User: The target is a DUF995 domain-containing protein from Rhodobacterales: MKLISAVSLFLLSTLPGMASEPLGQKGFHELTKGRTFTFSLNGEFYGAETYLSGNRVIWQRQSGECLPGHWYAQGKHICFIYENQPDPVCWEVYAEENGLRVVSTSGTATELEELSRDAAPLACHQEYLGS

The starting antibody Fv is: VH: EVKLVESGGGLVQPGGSLRLSCATSGFTFSNYAMAWVRQPPGKALEWLAFILAKKYGETTDYSASVKGRFTISRDNSQSILYLQMNTLRAEDSATYYCARVYPFTLSAEYWGQGTLVTVSA VL: QVLMTQTPLSLPVSLGDQASISCRSSQSLDLFYGLKLLEWYLQKPGQSPKLLIYKVSNRFSGVPDRFSGSGSGTDFTLKISRVEAEDLGVYYCFQTILDPVTFGGGTKLEIK

The two are predicted to dock like this:
């Protein structure tokens, strides 16, 4: 069998069940800034997040309600704090071949998978968000 | 009353460094996002950098014109905002303002008086 | 790159006149229903800027009701119904929805 050169080293990092390093501040910022990501939970649309400059986000729930907020990096986690919500929600964010996979760090581990990253921002049902 | 007072400006040679300070009072500094904005003589305002409040992890963002050369930071115990400026260029000559900004809209609600930086060979 | 173009560059007026200042964005600022992050600032001679209007049309605290803002999409307007001496200076629009966040080039309101 011919050597699968330096590529075999990368195959180990991409095998099923092997964790890659989660994204930190720089990687997450560069990937998300200026984009809208949509996510699924168990194959069904869960929500959409638009990333603005300054770590600002707008999260749209399945209902169409939008929540302005901010993200920040904390260790291996990307945390989100939204207006009118008392506690941050933190995730480990993995960049995979098929897109982002995000795993909740609290309670029962919730896993979301990216559906798209260049979606148009979804229309919100409220007239104004933020402040 | 909210007060913001910049200091640390002056004359510096190209390639040099300066650290600007913005002393704040009249509000709980650690709860607010802060920004630096500059204005070259006779020209428009330019947004440079901001830093989020403590509860948002004090995350920073920079304009492309200063990213990698300037560093925004804060000392919440002393209620002071900083701008470390390295590798200064003639085009960095400007009045530098600190501002308290509303975290989502980035509305600059309160501004300091400004401090002048002149980069001259 | 988002460009914010203000017109006119200079607007000479007599006291008591109505003034109208235009701000045009190179890209639409209407990203989300009901979210319009466009602001107006006044910089009087020798002073730092002061916030006048946020979210297109909301007056900041202490701003007289002779100031009004309007617009959507790419086109925004600041109106002053009766110009007073304290209104003279340079007006800047500012957008914070698109990256990078961007000031306009300024409009100088001055006496004829």
């Amino acid at each position: 069998m011919k050597l699968i050169s330096a590529v075999s080293l990368f195959l180990l990092s991409t095998l099923p069940g092997m964790a890659s390093e989660p994204l930190g501040q720089k990687g997450f910022h560069e990937l998300t800034k200026g984009r809208t990501f949509t996510f699924s939970l168990n194959g069904e649309f869960y929500g959409a997040e638009t990333y603005l400059s300054g770590n600002r986000v707008i999260w749209q729930r399945q209902s169409g309600e939008c929540l302005p907020g901010h993200w920040y990096a904390q260790g291996k986690h990307i945390c989100f704090i939204y207006e009118n919500q008392p506690d941050p929600v933190c995730w480990e964010v993995y960049a995979e071949e098929n897109g982002l996979r995000v795993v909740s760090t609290s309670g029962t581990a919730t896993e979301l998978e990216e559906l798209s990253r260049d979606a148009a921002p979804l229309a919100c049902h409220q007239e104004y968000l933020g402040s | 009353e909210v007060k913001l007072v910049e200091s640390g400006g002056g004359l510096v040679q190209p390639g040099g460094s300066l650290r600007l300070s913005c002393a704040t009072s009249g509000f709980t500094f650690s709860n607010y996002a802060m920004a630096w904005v500059r204005q070259p003589p006779g020209k428009a305002l330019e947004w440079l950098a901001f830093i989020l409040a403590k509860k948002y992890g004090e995350t920073t963002d920079y304009s492309a014109s200063v990213k990698g050369r300037f560093t925004i930071s804060r000392d919440n115990s002393q209620s002071i905002l900083y701008l470390q400026m390295n590798t200064l260029r003639a085009e960095d000559s400007a009045t530098y303002y600190c501002a308290r900004v509303y975290p989502f809209t980035l509305s600059a609600e309160y501004w300091g008086q400004g401090t002048l930086v002149t980069v001259s060979a | 790159q988002v460009l914010m173009t203000q017109t006119p560059l200079s607007l000479p007026v007599s006291l008591g006149d109505q003034a109208s200042i235009s701000c045009r964005s190179s890209q639409s600022l209407d990203l989300f229903y009901g979210l319009k992050l466009l602001e107006w600032y006044l910089q009087k001679p020798g002073q730092s800027p002061k916030l006048l209007i946020y979210k297109v049309s909301n007056r900041f605290s202490g701003v007289p009701d002779r100031f009004s803002g309007s617009g959507s999409g790419t086109d925004f307007t600041l109106k002053i119904s009766r110009v007073e001496a304290e209104d003279l200076g340079v007006y800047y629009c500012f957008q914070t929805i698109l990256d990078p966040v961007t000031f306009g080039g300024g409009t100088k309101l001055e006496i004829k």

Where do they meet?

Model: Numbering each chain sequentially, the heavy chain covers target Gly54, Arg56 and His70, while the light chain reaches target Ile58, Pro121 and Cys124. All structures and binding outcomes here are computed, not measured.

User: Heavy-chain Gly57 grazes target Tyr72, and heavy-chain Tyr102 has no stable contact. Is a variant with isoleucine in place of Gly57 and glycine in place of Tyr102 predicted to bind more strongly?

Model: No, predicted binding is much weaker. No reliable pose emerges to explain why.

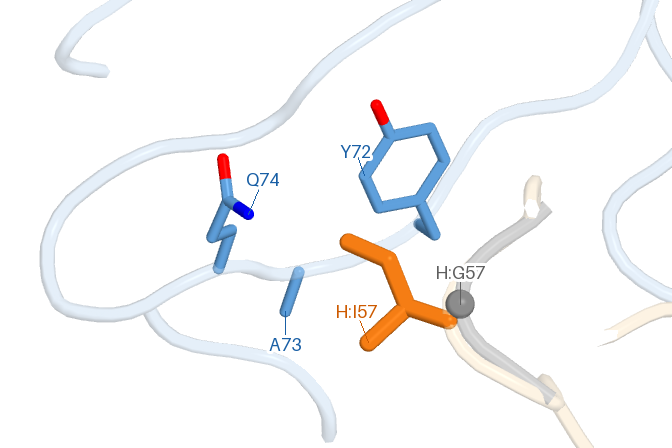
Isoleucine (orange) in place of heavy-chain Gly57 (gray), overlaid on the parent's pose, with target Tyr72 and Ala73 (blue). Here and below, any dashes link polar atoms that lie close in one sampled model; some don't hold up in repeat predictions, and the text doesn't count them.

User: Light-chain Phe32 contacts target Thr50, Ile58, Pro121 and Cys124. Will predicted binding loosen with tyrosine in its place and serine in place of heavy-chain Gly57?

Model: No, it is predicted to tighten, and this variant becomes the parent. Ser57 hydrogen-bonds to the target's Ala73 backbone, perhaps anchoring its loop, while Tyr32 keeps all those contacts except Cys124. Either mutation could be responsible.

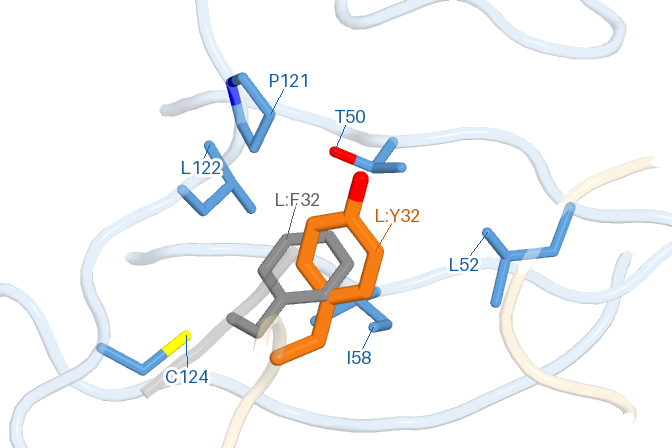
Tyrosine in place of light-chain Phe32, with target Thr50, Ile58 and Pro121.

User: Light-chain Tyr33 contacts target Cys66 and Cys124; light-chain Ile97 brushes target Leu52 and Arg56. Would binding suffer with phenylalanine and arginine in their respective places?

Model: Yes, predicted binding suffers greatly. Phe33 loses Cys66, and Arg97 may bring unfavorable positive charge near target Arg56.

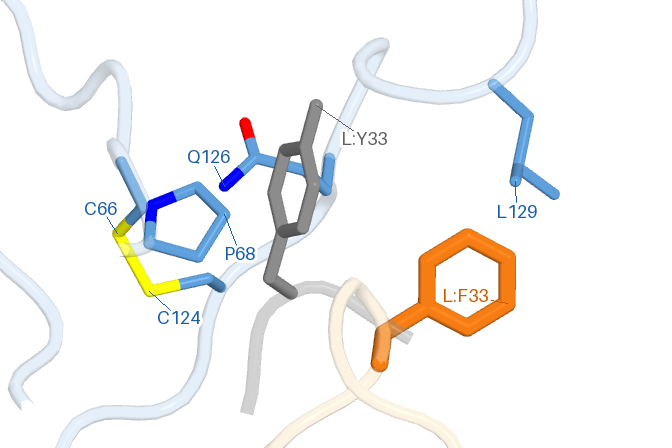
Phenylalanine in place of light-chain Tyr33, with target Cys66 and Cys124.

User: Heavy-chain Thr59 contacts target Gln25, Trp71, Tyr72 and Ala73; heavy-chain Pro103 grazes target Arg56. Is stronger binding predicted with histidine in place of Thr59 and glutamine in place of Pro103?

Model: No, weaker binding is predicted. His59 and the Gln103 backbone hydrogen-bond to target Asn55 and His70, respectively. However, the antibody shifts and heavy-chain Asp61 loses polar contacts, possibly outweighing those gains.

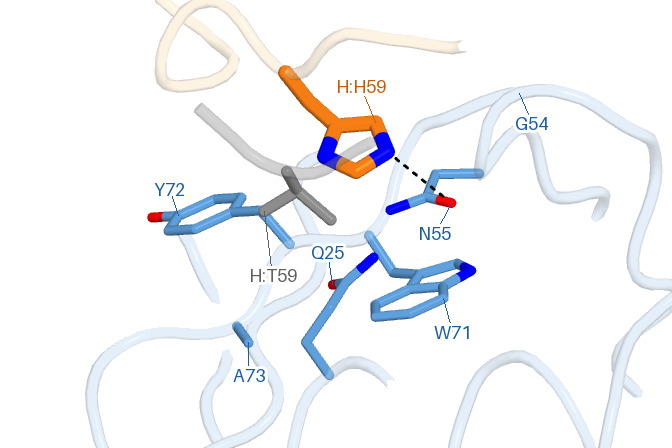
Histidine in place of heavy-chain Thr59, with target Asn55 and Tyr72.

User: Light-chain Tyr32 rests against target Thr50, Ile58 and Pro121; light-chain Leu35 skims target Pro68. Will binding loosen with asparagine and aspartate in their respective places?

Model: Yes, it is expected to loosen. In a shifted pose, Asn32 keeps only Thr50 and Asp35 finds no lasting partner. Small polar groups probably suit this greasy patch poorly.

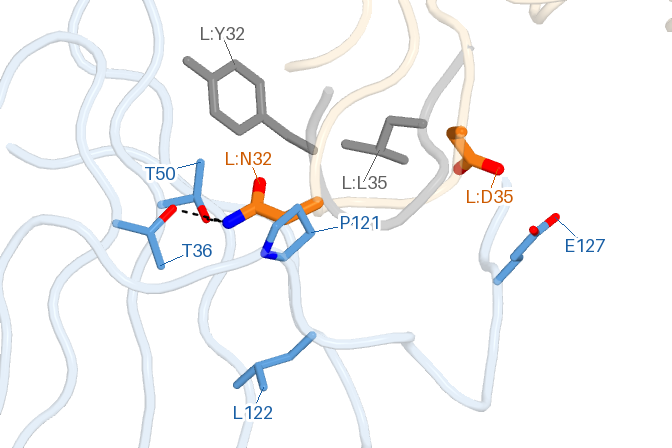
Asparagine and aspartate in place of light-chain Tyr32 and Leu35, parent overlaid on the new pose, with target Thr50 and Pro121.

User: Would binding suffer with arginine in place of that same Tyr32 and proline in place of heavy-chain Ser57, which bonds to target Ala73?

Model: Yes, modelled binding suffers. The pose moves, and Arg32 only skims the target around Pro121. Pro57 meets target Tyr72 but lacks serine's hydrogen-bonding hydroxyl, a likely cost.

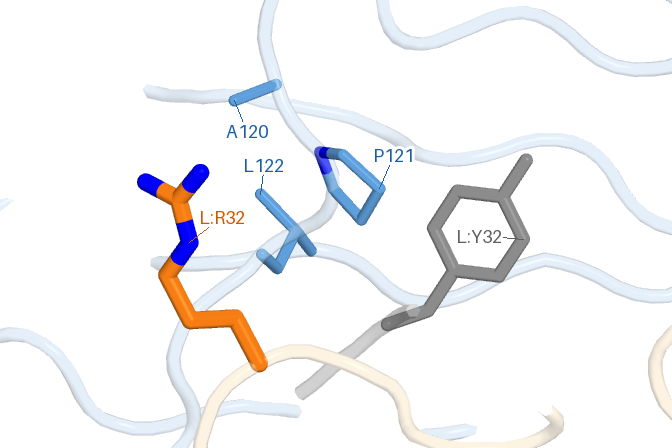
Arginine in place of light-chain Tyr32, parent overlaid on the new pose, with target Pro121 and Leu122.

User: Light-chain Thr96 hydrogen-bonds to target Arg56 through backbone and side chain. Is stronger binding predicted with aspartate in its place and methionine in place of light-chain Tyr32?

Model: No, far weaker binding is predicted. The pose is too uncertain to reveal a cause.

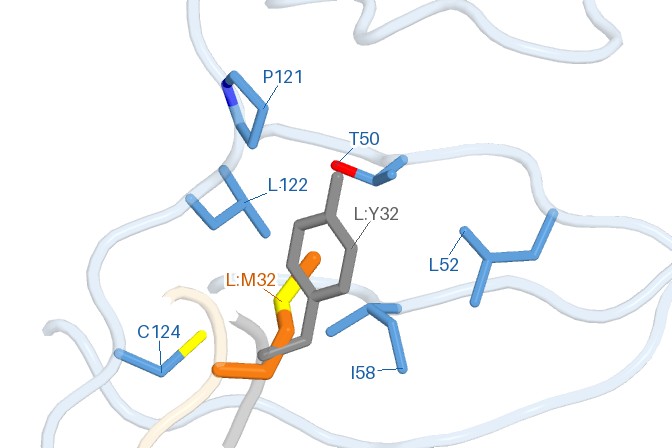
Methionine in place of light-chain Tyr32, with target Ile58 and Pro121.

User: Light-chain Leu31 brushes target Leu122; light-chain Asp99 hydrogen-bonds to target Ser53. Will binding loosen with phenylalanine in place of each?

Model: Yes, computed binding loosens. Phe31 reaches target Pro121, and Phe99 lies against target Lys33 and Ser53. Its ring cannot replace aspartate's hydrogen bond, which may matter.

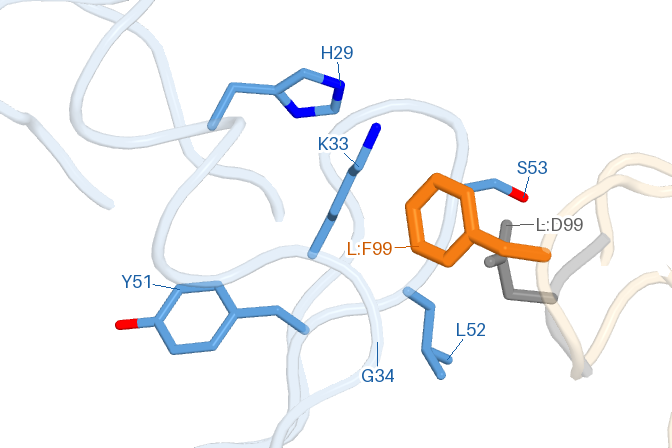
Phenylalanine in place of light-chain Asp99, with target Lys33 and Ser53.

User: Would binding suffer if phenylalanine in place of light-chain Leu31 came instead with isoleucine in place of heavy-chain Leu52, which contacts target Asn55?

Model: Yes, it is predicted to suffer. Phe31 meets target Thr50 and Leu52, and Ile52 meets target His70. Heavy-chain Thr59 loses target Tyr72 and Ala73, perhaps offsetting that packing.

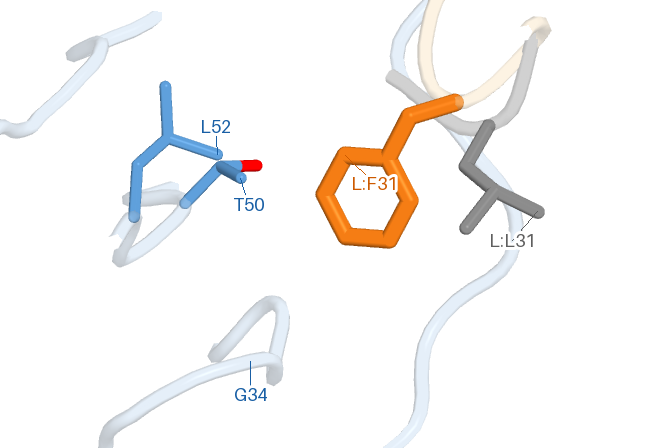
Phenylalanine in place of light-chain Leu31, parent overlaid on the new pose, with target Thr50 and Leu52.

User: Is stronger binding predicted with isoleucine in place of heavy-chain Thr59, bonded to target Ala73, and leucine in place of heavy-chain Pro103, near target Arg56?

Model: Yes, predicted binding is stronger, making this variant the parent. Ile59 lies against target Asn55 and Tyr72, while Leu103 meets target His70 through packing and a backbone hydrogen bond. Nonpolar side chains plausibly suit these rings, though neither mutation is tested alone.

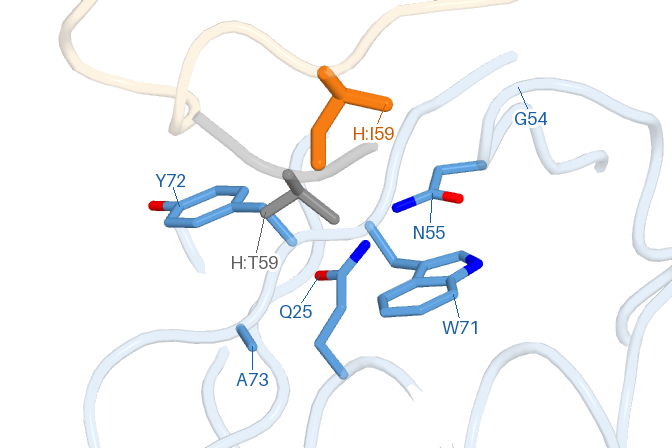
Isoleucine in place of heavy-chain Thr59, with target Asn55 and Tyr72.

User: Light-chain Asp99 now contacts target Leu52 and hydrogen-bonds to target Ser53. Will binding loosen with serine in its place and lysine in place of that new heavy-chain Ile59?

Model: Yes, it is expected to loosen sharply. Without a dependable pose, the reason stays open.

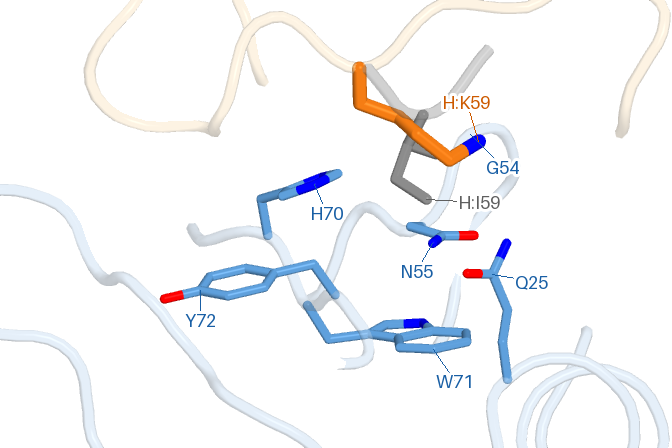
Lysine in place of heavy-chain Ile59, with target Asn55 and Tyr72.

User: Light-chain Tyr32 now contacts target Ile58 and Pro121; light-chain Leu35 covers target Ile58, Cys66 and Pro68. Would binding suffer with phenylalanine and isoleucine in their respective places?

Model: Yes, computed binding suffers. Phe32 merely grazes target Leu122, and Ile35 trades target Pro68 for Leu67, suggesting that exact shape matters here.

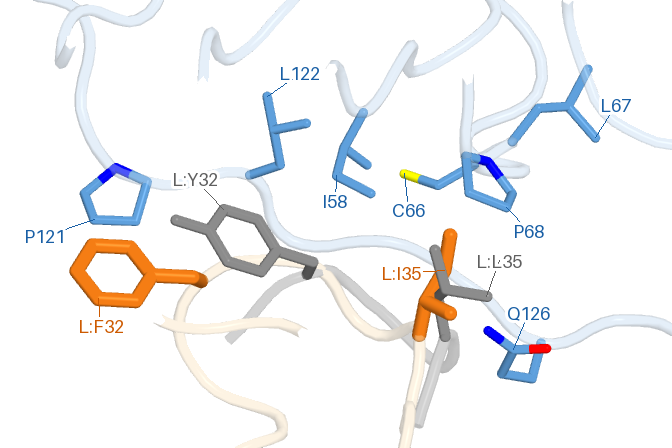
Phenylalanine and isoleucine in place of light-chain Tyr32 and Leu35, with target Ile58, Pro68 and Pro121.

User: Heavy-chain Leu52 now contacts target His70; light-chain Leu37 brushes target Arg56. Is stronger binding predicted with alanine in place of Leu52 and tyrosine in place of Leu37?

Model: No, modelled binding is weaker. Tyr37 reaches target Pro68, but Ala52 loses His70, probably because it is too short.

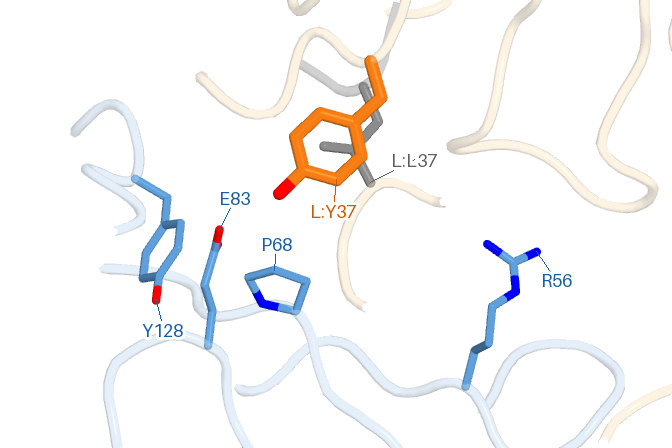
Tyrosine in place of light-chain Leu37, with target Arg56 and Pro68.

User: Heavy-chain Lys55 grazes target Tyr72. Will binding loosen with tyrosine in its place and leucine in place of light-chain Tyr32?

Model: Yes, looser binding is predicted. Tyr55 finds target Pro88, but Leu32 holds target Pro121 without Ile58, perhaps lacking tyrosine's reach.

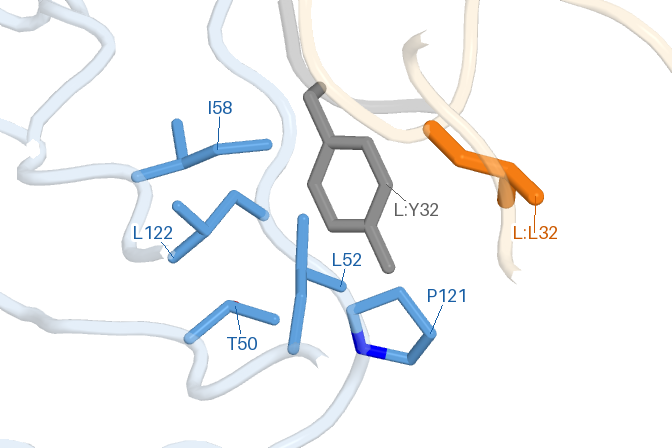
Leucine in place of light-chain Tyr32, with target Ile58 and Pro121.

User: Heavy-chain Tyr56 covers target Tyr72 and Ile81; heavy-chain Ser57 contacts target Tyr72 and Ala73. Would binding suffer with tryptophan in place of Tyr56 and aspartate in place of Ser57?

Model: Yes, it is expected to suffer. Trp56 keeps both partners, but Asp57 loses the Ala73 hydrogen bond, possibly because a carboxylate cannot donate one.

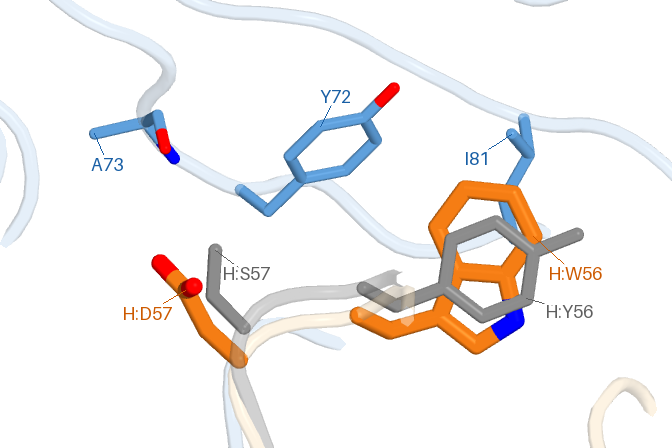
Tryptophan and aspartate in place of heavy-chain Tyr56 and Ser57, with target Tyr72, Ala73 and Ile81.

User: Is stronger binding predicted with threonine in place of heavy-chain Leu52, against target His70, and serine in place of heavy-chain Ile59, against target Asn55 and Tyr72?

Model: No, predicted binding is comparable, so the parent stays. Thr52 retains His70 while Ser59 makes only glancing contacts, suggesting that isoleucine's bulk is not essential.

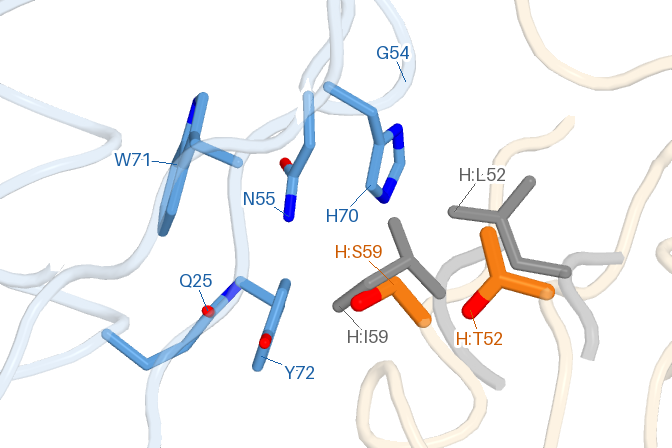
Threonine and serine in place of heavy-chain Leu52 and Ile59, with target Asn55, His70 and Tyr72.

User: Will binding loosen with phenylalanine in place of heavy-chain Leu103, against target His70, and tryptophan in place of light-chain Asp99, bonded to target Ser53?

Model: Yes, modelled binding loosens. Phe103 adds target Gly69, Tyr82 and Glu83, while Trp99 bonds to Ser53 only through its backbone. The bulkier rings may explain why the antibody shifts and heavy-chain Phe50 and Tyr56 lose contacts.

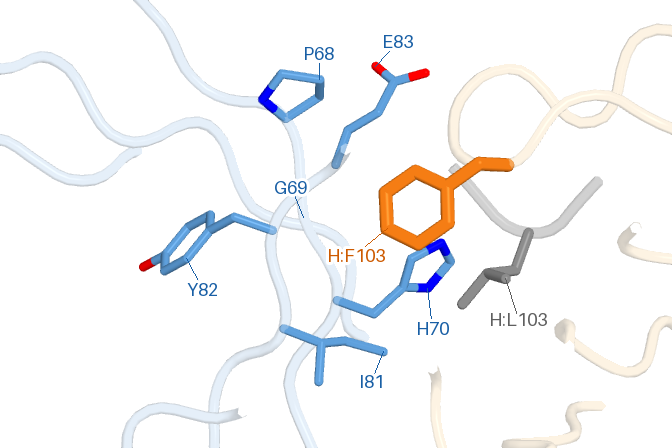
Phenylalanine in place of heavy-chain Leu103, with target His70, Tyr82 and Glu83.

User: Which design comes out best?

Model: The one carrying heavy-chain Ser57, Ile59 and Leu103 with light-chain Tyr32: VH: EVKLVESGGGLVQPGGSLRLSCATSGFTFSNYAMAWVRQPPGKALEWLAFILAKKYSEITDYSASVKGRFTISRDNSQSILYLQMNTLRAEDSATYYCARVYLFTLSAEYWGQGTLVTVSA VL: QVLMTQTPLSLPVSLGDQASISCRSSQSLDLYYGLKLLEWYLQKPGQSPKLLIYKVSNRFSGVPDRFSGSGSGTDFTLKISRVEAEDLGVYYCFQTILDPVTFGGGTKLEIK

Its predicted binding is far better than the starting design's, with moderate confidence in the interface.

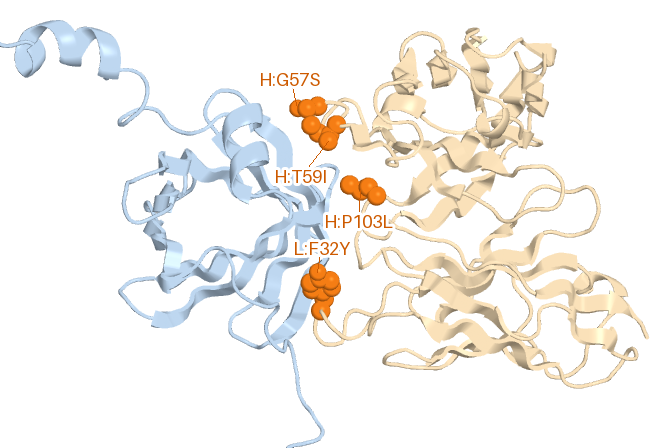
The final complex, with the target pale blue, the antibody pale orange and mutated side chains as orange spheres.

User: What does this target want from a binder?

Model: The predictions favor nonpolar packing edged by hydrogen bonds. In the heavy chain, that means Leu103 and aromatic Phe104 around target His70, leucine or threonine at position 52, Tyr56 against target Tyr72 and Ile81, and a small hydroxyl at position 57 for target Ala73. Heavy-chain position 59 accommodates isoleucine or serine.

In the light chain, they favor Tyr32 and Leu35 around target Ile58, Tyr33 against target Cys124, Thr96 bonding to target Arg56, and Asp99 bonding to target Ser53.

They disfavor replacing light-chain Tyr32 or Asp99, introducing charges at the positions tried, and adding large rings merely for extra contact. Because every variant pairs mutations, these preferences remain inferences.